# Side-chain swaps in a minibinder against a Rap1a/Tai immunity protein

The target was a Rap1a/Tai family immunity protein from Rhodobacterales, possibly a single domain of it. The site lay across a largely helical surface and its adjoining loops.

Target sequence: MKHLVLATILTSSAGVVSAQSLDGNALWEVCSSTVRSDEAFCSGYVFGVNDGGMYTALAAQQNVEGSSLQETMRAVTDVLGYCTPNTVNSVQMVDVFVAYLKENPELRHIPAQILFTNALTEAFPCE

Starting binder, 63 residues: MSWFLLTLFAIYARKQGGNRKTAKRAFKEVKKALGEDDDDDDDEEFEEALKSMSPETRKAVLS

The two are predicted to dock like this:
Amino acid sequence: MKHLVLATILTSSAGVVSAQSLDGNALWEVCSSTVRSDEAFCSGYVFGVNDGGMYTALAAQQNVEGSSLQETMRAVTDVLGYCTPNTVNSVQMVDVFVAYLKENPELRHIPAQILFTNALTEAFPCE
Amino acid sequence: MSWFLLTLFAIYARKQGGNRKTAKRAFKEVKKALGEDDDDDDDEEFEEALKSMSPETRKAVLS
């Protein structure tokens, strides 16, 4: 057991409530709501997780030399776990996520970003 | 122009050696890979992409 690093990681214990991980129950509630602010939160969550994941994967490739465009895009999709066709827009991604939450109530206790990735992987698997 | 295209362009163009000619070619390659049509606006879109970058990123892409 490596005991040395625990105190360093806890520097974020002053974290804000907004840094909490939301689960599928929370996202199901806001994504199935007809209240306009809930609809905006649902869409914004999906956009943020997707864009953040893609940017992080692309940025990790910044110092990798000699990569072709195809190799770079493959490395990104290997990190994401899903491969959306270029014609899939963000609205469709929201619909896929919401359908997954609807069809899988037994999984809603899992963090929402994991459920989003699993939903997209199931709908748009990489070959 | 999407942020994904812009980010992919910046990273890929930097890998291509960092001059204007290769950056423009990289921009066209990225557009094609993402399913966007080649058209007469490519030069204007390339310049717009460069303006959307930070000065540091633009320098890395062009030099």

All structures and binding effects here were model predictions, and experiments might disagree. Each variant was compared with its parent, the best design up to that point. The starting binder could not be placed reliably on the target.

## K15E/E29K

With K15E/E29K, the binder was expected to bind less tightly. These swaps reversed a charge on each of its first two helices, but neither parent nor variant docked convincingly, so no contact explained the decline.

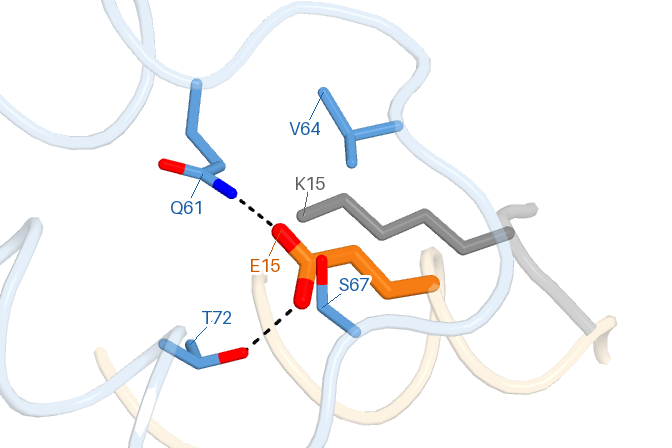
K15E near target Gln61, Val64, Ser67 and Thr72, with the old side chain gray, the new one orange and target residues blue. The close-ups each come from a single predicted structure, whose polar contacts are dashed; the description keeps to bonds found in a majority of the models.

## Y12V/A33G/L34F

Benchmarked against the parent, Y12V/A33G/L34F ranked lower for predicted binding. Glycine and valine can destabilize helices, but the pose remained uncertain and the cause unresolved.

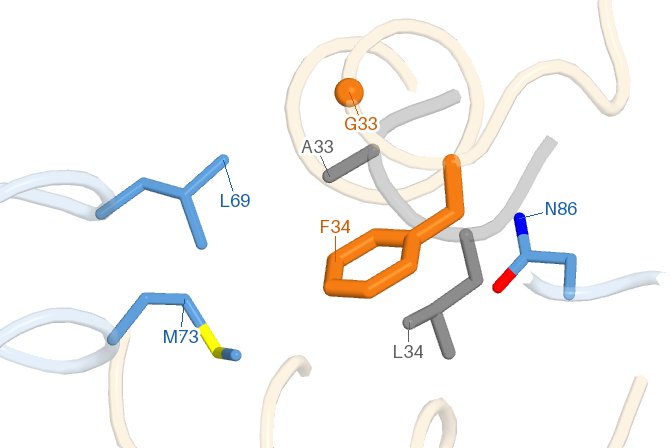
L34F and A33G near target Leu69, Met73 and Asn86.

## W3F/I11V/T57I

Per the model, W3F/I11V/T57I probably enhanced recognition greatly, and this variant became the parent. A well-defined pose emerged. On the binder's first helix, Phe3 lay against target Asn50, Met54, Leu80, Tyr82 and Met93, while Val11 nestled among target Ala57, Leu58, Gln61, Thr72 and Val76. From the fourth helix, Ile57 met target Met54, Tyr55 and Leu58.

Smaller side chains at 3 and 11 and a greasier one at 57 plausibly suited this mostly nonpolar surface, though their contributions could not be separated.

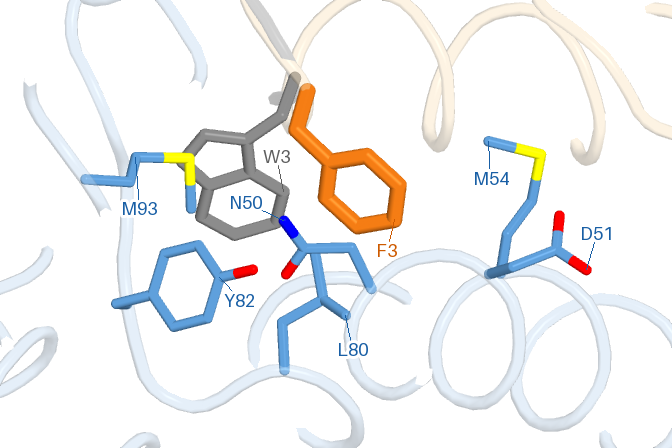
W3F, with the old binder laid onto the new pose, beside target Asn50, Met54, Leu80, Tyr82 and Met93.

## F3L/A10G/S54Q

In the F3L/A10G/S54Q variant, the predicted interaction was greatly weakened. Leu3 kept only target Asn50, Gly10 gave up alanine's contact with target Met54, and binder Phe4 left target Met73 and Val76. A new hydrogen bond from the binder's loop residue Gln54 to target Tyr55 apparently could not offset the lost packing.

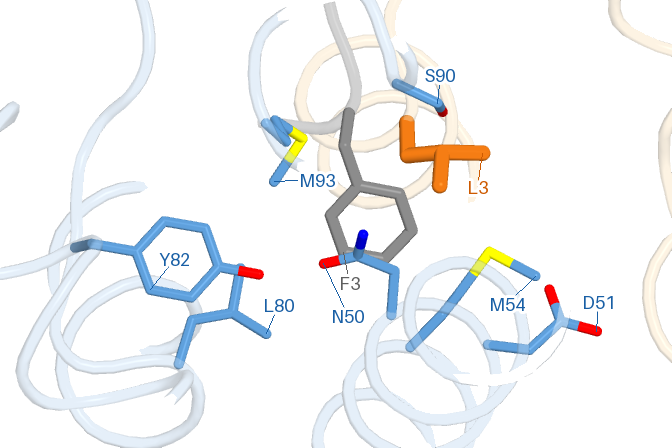
F3L beside target Asn50, Met54, Leu80, Tyr82 and Met93.

## F4Q/V11I

With F4Q/V11I, the binder was expected to bind far less tightly, and it no longer docked reliably. Its Phe4 had covered target Met73, Val76, Thr77 and Cys83, a poor setting for polar glutamine. Isoleucine may also have crowded the space Val11 had filled.

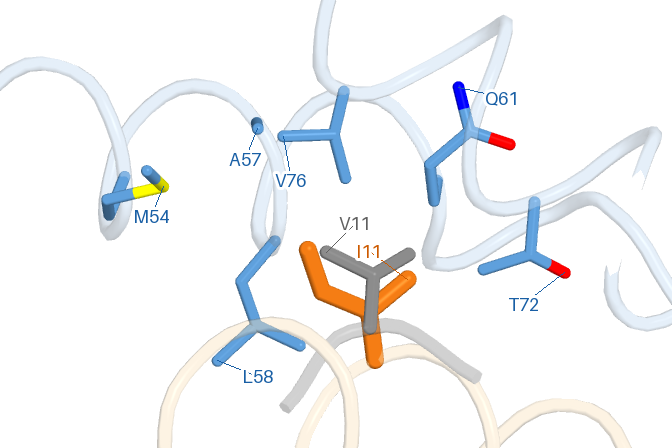
V11I among target Ala57, Leu58, Gln61, Thr72 and Val76.

## S2Y/E36K

S2Y/E36K ranked below the parent for predicted binding. Binder loop residues Ser2 and Glu36 had both hydrogen-bonded to target Asn86. Tyr2 lay instead along target Thr87, Val88 and Asn89, and Lys36 only grazed Asn86. Despite new contacts elsewhere, binder Phe4 left target Met73, Val76 and Cys83, suggesting that the first helix had shifted unfavorably.

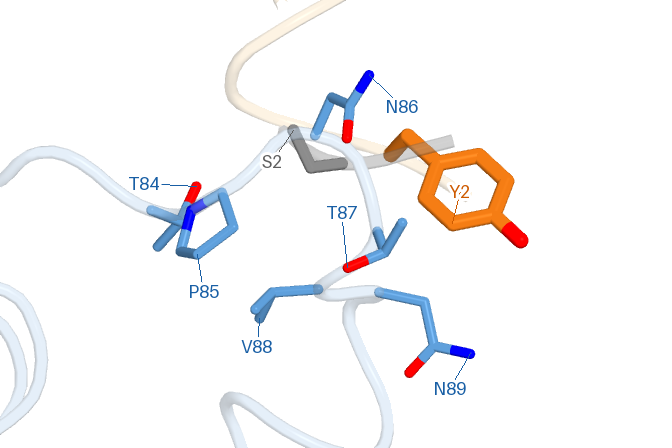
S2Y beside the target stretch from Thr84 to Asn89.

## S2L/F3M/F4I

The model indicated that S2L/F3M/F4I probably impaired recognition severely. Leu2 lost serine's hydrogen bonds to target Asn86, Met3 traded target Met54, Leu80 and Tyr82 for Phe47 and Ser90, and Ile4 merely brushed the target's loop. Binder Thr7 and Leu8 also lost partners, as though the helix had slipped.

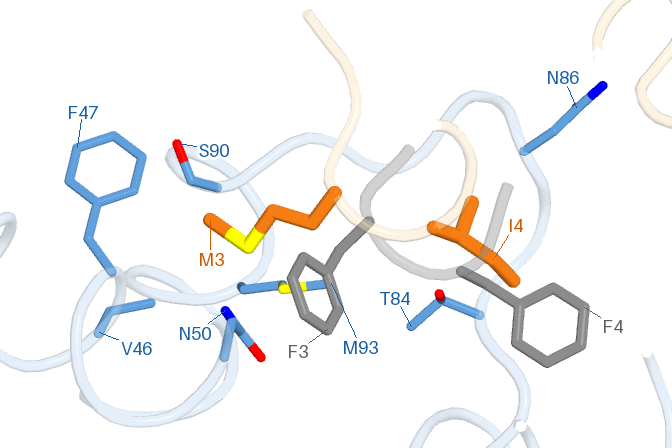
F3M and F4I near target Phe47, Asn50, Thr84, Asn86 and Met93.

## L6Y/T7E/Q16W

In the L6Y/T7E/Q16W variant, the modelled interaction was much weaker, with no dependable pose. Binder Leu6 and Gln16 had been peripheral, whereas Thr7 had sat against target Met54, Val76 and Leu80. Burying a charge there was a likely problem, although either added ring could have contributed.

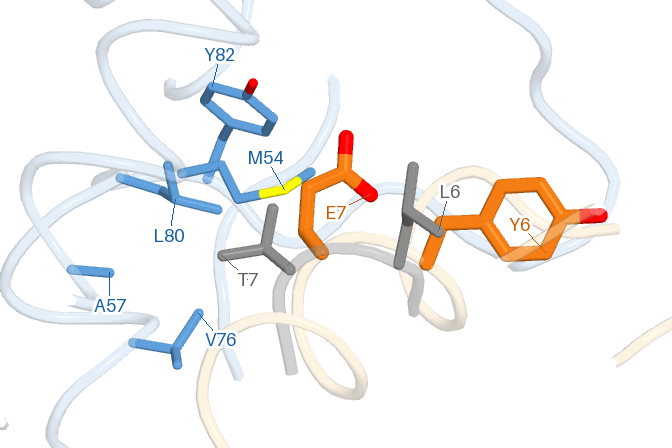
T7E and L6Y, laid onto the parent's pose, near target Met54, Ala57, Val76, Leu80 and Tyr82.

## E36M/D37E

With E36M/D37E, the binder was expected to bind more tightly, and both swaps were kept. In the binder's loop, Met36 still rested on target Asn86 but lacked glutamate's hydrogen bond, and position 37 stayed off the interface. Farther away, binder Lys15 gained a hydrogen bond to the target's Val64 backbone. The local contacts offered no clear reason for the gain.

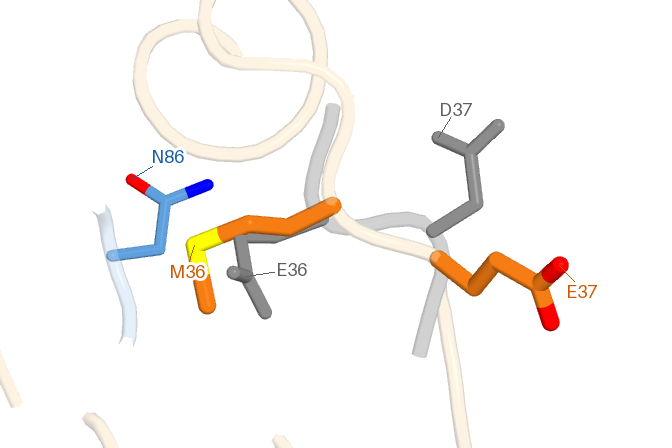
E36M and D37E near target Asn86.

## F3I/E29L/A33E

F3I/E29L/A33E ranked above the parent for predicted binding and replaced it. Ile3 held target Asn50, Met54 and Met93 but released Leu80 and Tyr82, while binder Ser2 gained hydrogen bonds to the target's Thr84 and Pro85 backbone.

On the binder's second helix, Glu33 kept alanine's contact with target Leu69, reached Met73 and hydrogen-bonded to Gln70. Leu29, like the glutamate before it, only skimmed target Leu69. Better seating of the N-terminus and the longer reach at 33 could both have helped.

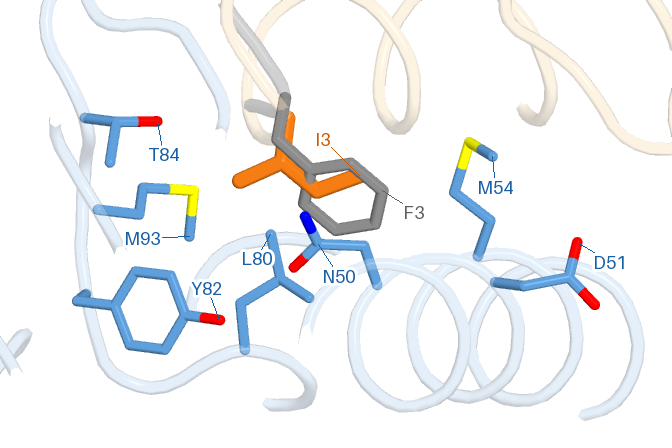
F3I beside target Asn50, Met54, Leu80, Tyr82, Thr84 and Met93.

## I3F/F4L/Q16K

Per the model, I3F/F4L/Q16K probably impaired recognition sharply. Phe3 regained target Leu80, but Leu4 made only glancing contact with the patch phenylalanine had covered and lost its backbone hydrogen bond to target Thr84. Binder Ser2 let go of target Thr84 and Pro85, and Lys16 hardly reached target Ser67. The N-terminal end seemed to have loosened.

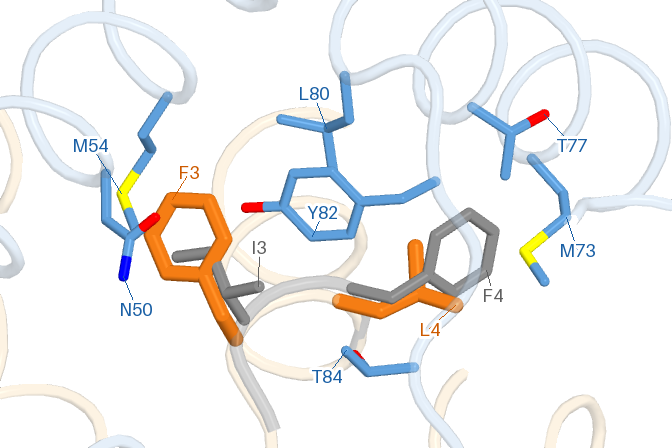
I3F and F4L near target Asn50, Met54, Met73, Thr77, Leu80 and Thr84.

## V11A/I57F

In the V11A/I57F variant, the predicted interaction was greatly weakened and the pose became uncertain. Binder Val11 and Ile57 had both leaned on target Leu58. Alanine may have left a cavity, and phenylalanine may have been too bulky.

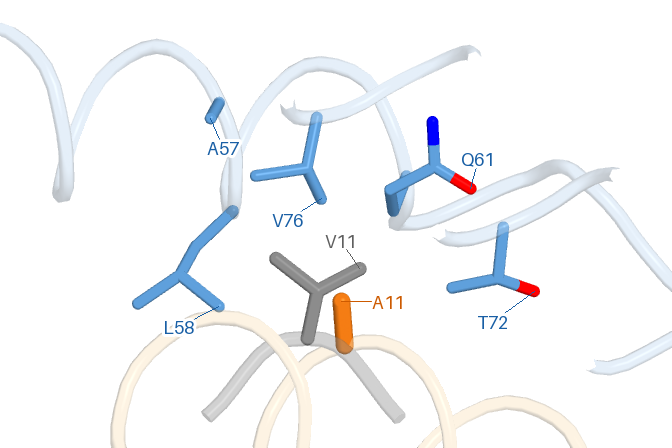
V11A among target Ala57, Leu58, Gln61, Thr72 and Val76.

## I3F/S54P/A60K

With I3F/S54P/A60K, the binder was expected to bind much less tightly. Phe3 lost target Met54, and Lys60 lost alanine's slight contact with target Leu58. Pro54 replaced serine's hydrogen bond to target Asp51 with packing against Asp51, Met54 and Tyr55. Hydrogen bonds from binder Ser2 to target Pro85 and from binder Phe4 to target Thr84 also disappeared, again suggesting a disturbed N-terminus.

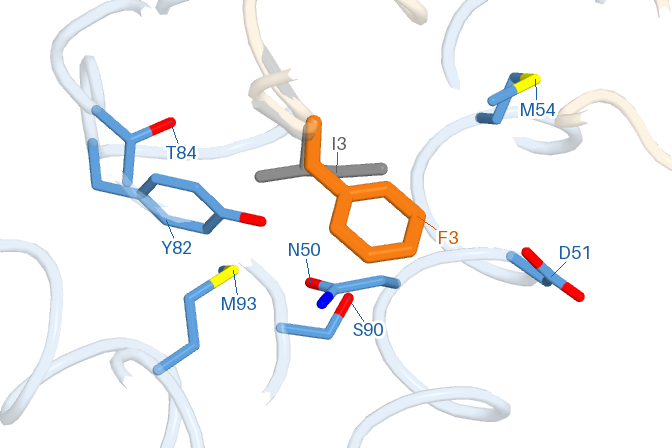
I3F near target Asn50, Met54, Tyr82, Thr84 and Met93.

## I3F/F4L

Against the parent, I3F/F4L ranked lower for predicted binding. Phe3 added target Leu80 and Tyr82, but Leu4 sat loosely and binder Ser2 left target Thr84 and Pro85. The drop was smaller than with Q16K included, implying a cost for Lys16 that its faint contact did not explain.

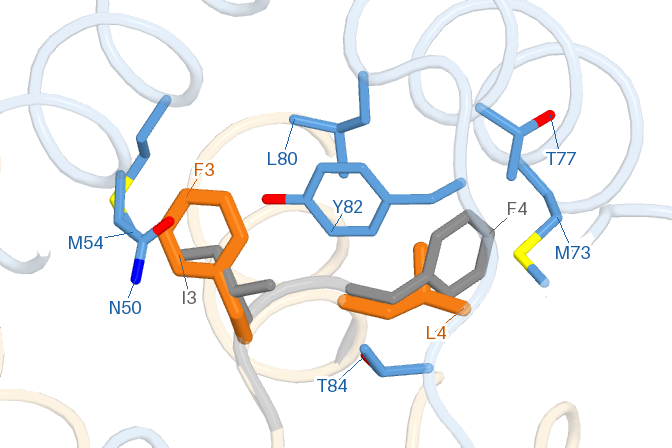
I3F and F4L beside target Asn50, Met54, Met73, Leu80, Tyr82 and Thr84.

## F4L/S54P

In the model, F4L/S54P probably left recognition about intact, and the parent was retained. Leu4 held target Met73 and Cys83 but not Val76 or Thr77. Pro54 again traded a hydrogen bond for packing on target Asp51, Met54 and Tyr55, perhaps compensating. Binder Ser2 lost its bonds to target Thr84 and Pro85 here too, so their loss alone could not account for the earlier declines.

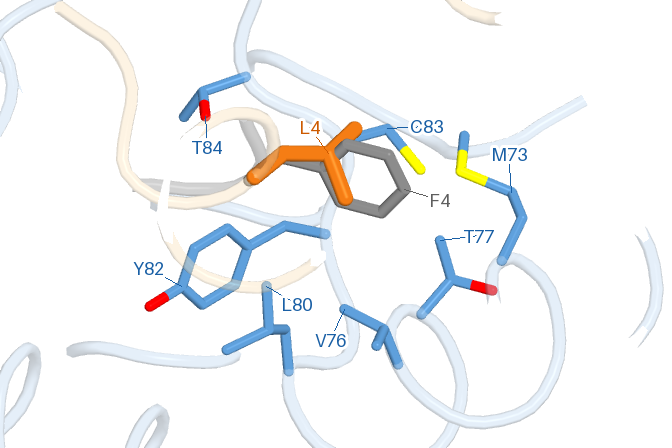
F4L beside target Met73, Val76, Thr77, Cys83 and Thr84.

## I3F/N19G

In the I3F/N19G variant, the predicted interaction was weakened. Phe3 lost target Met93, binder Ser2 again left target Thr84 and Pro85, and binder loop position 19 stayed clear of the target. Every return to Phe3 had scored worse, suggesting that isoleucine fitted better, although I3F was never tried alone.

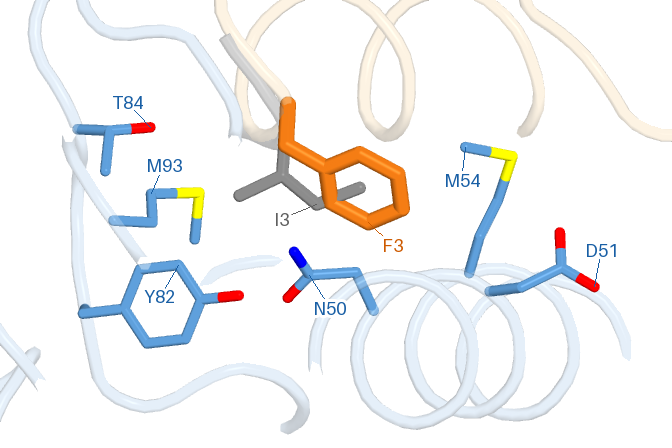
I3F near target Asn50, Met54, Tyr82, Thr84 and Met93.

## L8F/I57K

With L8F/I57K, the binder was expected to bind far less tightly and had no reliable pose. Its Leu8 had fitted against target Leu69, Thr72 and Met73, where a ring may have clashed. Lys57 put a charge where isoleucine had met a hydrophobic patch. Either could have been responsible.

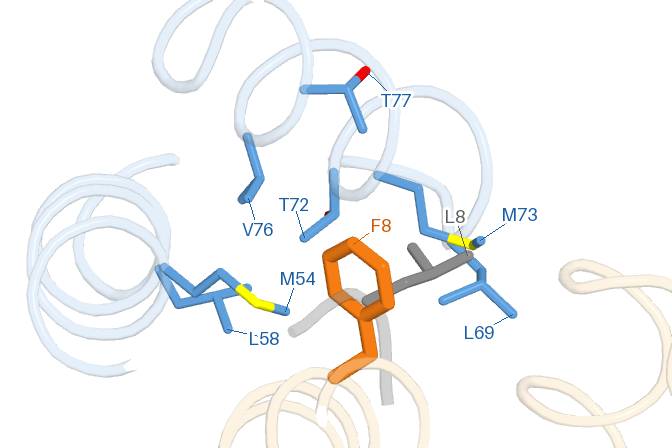
L8F near target Leu58, Leu69, Thr72, Met73 and Val76.

## The design carrying W3I/I11V/E29L/A33E/E36M/D37E/T57I

The best design overall was the F3I/E29L/A33E variant, with the swaps it had inherited. It ranked far above the start for predicted binding and had a well-defined modelled interface.

Final binder: MSIFLLTLFAVYARKQGGNRKTAKRAFKLVKKELGMEDDDDDDEEFEEALKSMSPEIRKAVLS

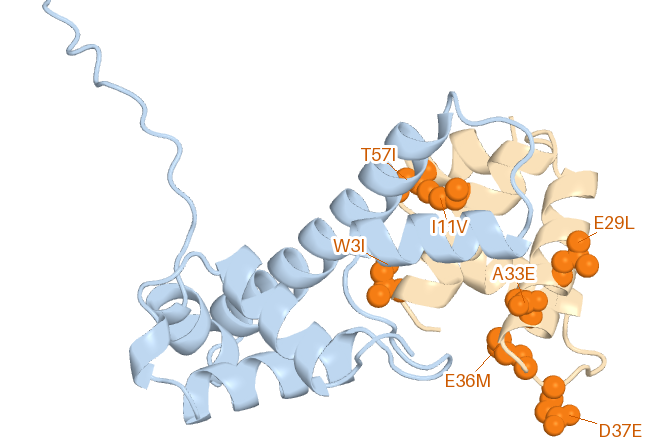
The final complex, with the target pale blue, the binder pale orange and side chains differing from the start as orange spheres.

## What this target wanted

The predictions favored a binder whose first helix presented a closely fitted, mostly nonpolar face. Ile3 met target Met54 and Met93, Phe4 covered Met73 and Val76, Thr7 sat against Leu80, Leu8 met Leu69, and Val11 fitted beside Leu58. Ile57 added a branched hydrophobic contact from the fourth helix. Leucine at 4 was tolerated only alongside Pro54.

Polar contacts lined the rim, with binder Ser2 on the target's Thr84–Asn86 backbone, Lys15 reaching Gln61, Val64 and Ser67, and Glu33 bonded to Gln70.

Since swaps always came in groups, the cautions were inferences. The predictions disfavored charge at binder positions 7 and 57, glutamine at 4, larger residues at 2, aromatic bulk at 3, 8 and 57, and anything larger or smaller than valine at 11.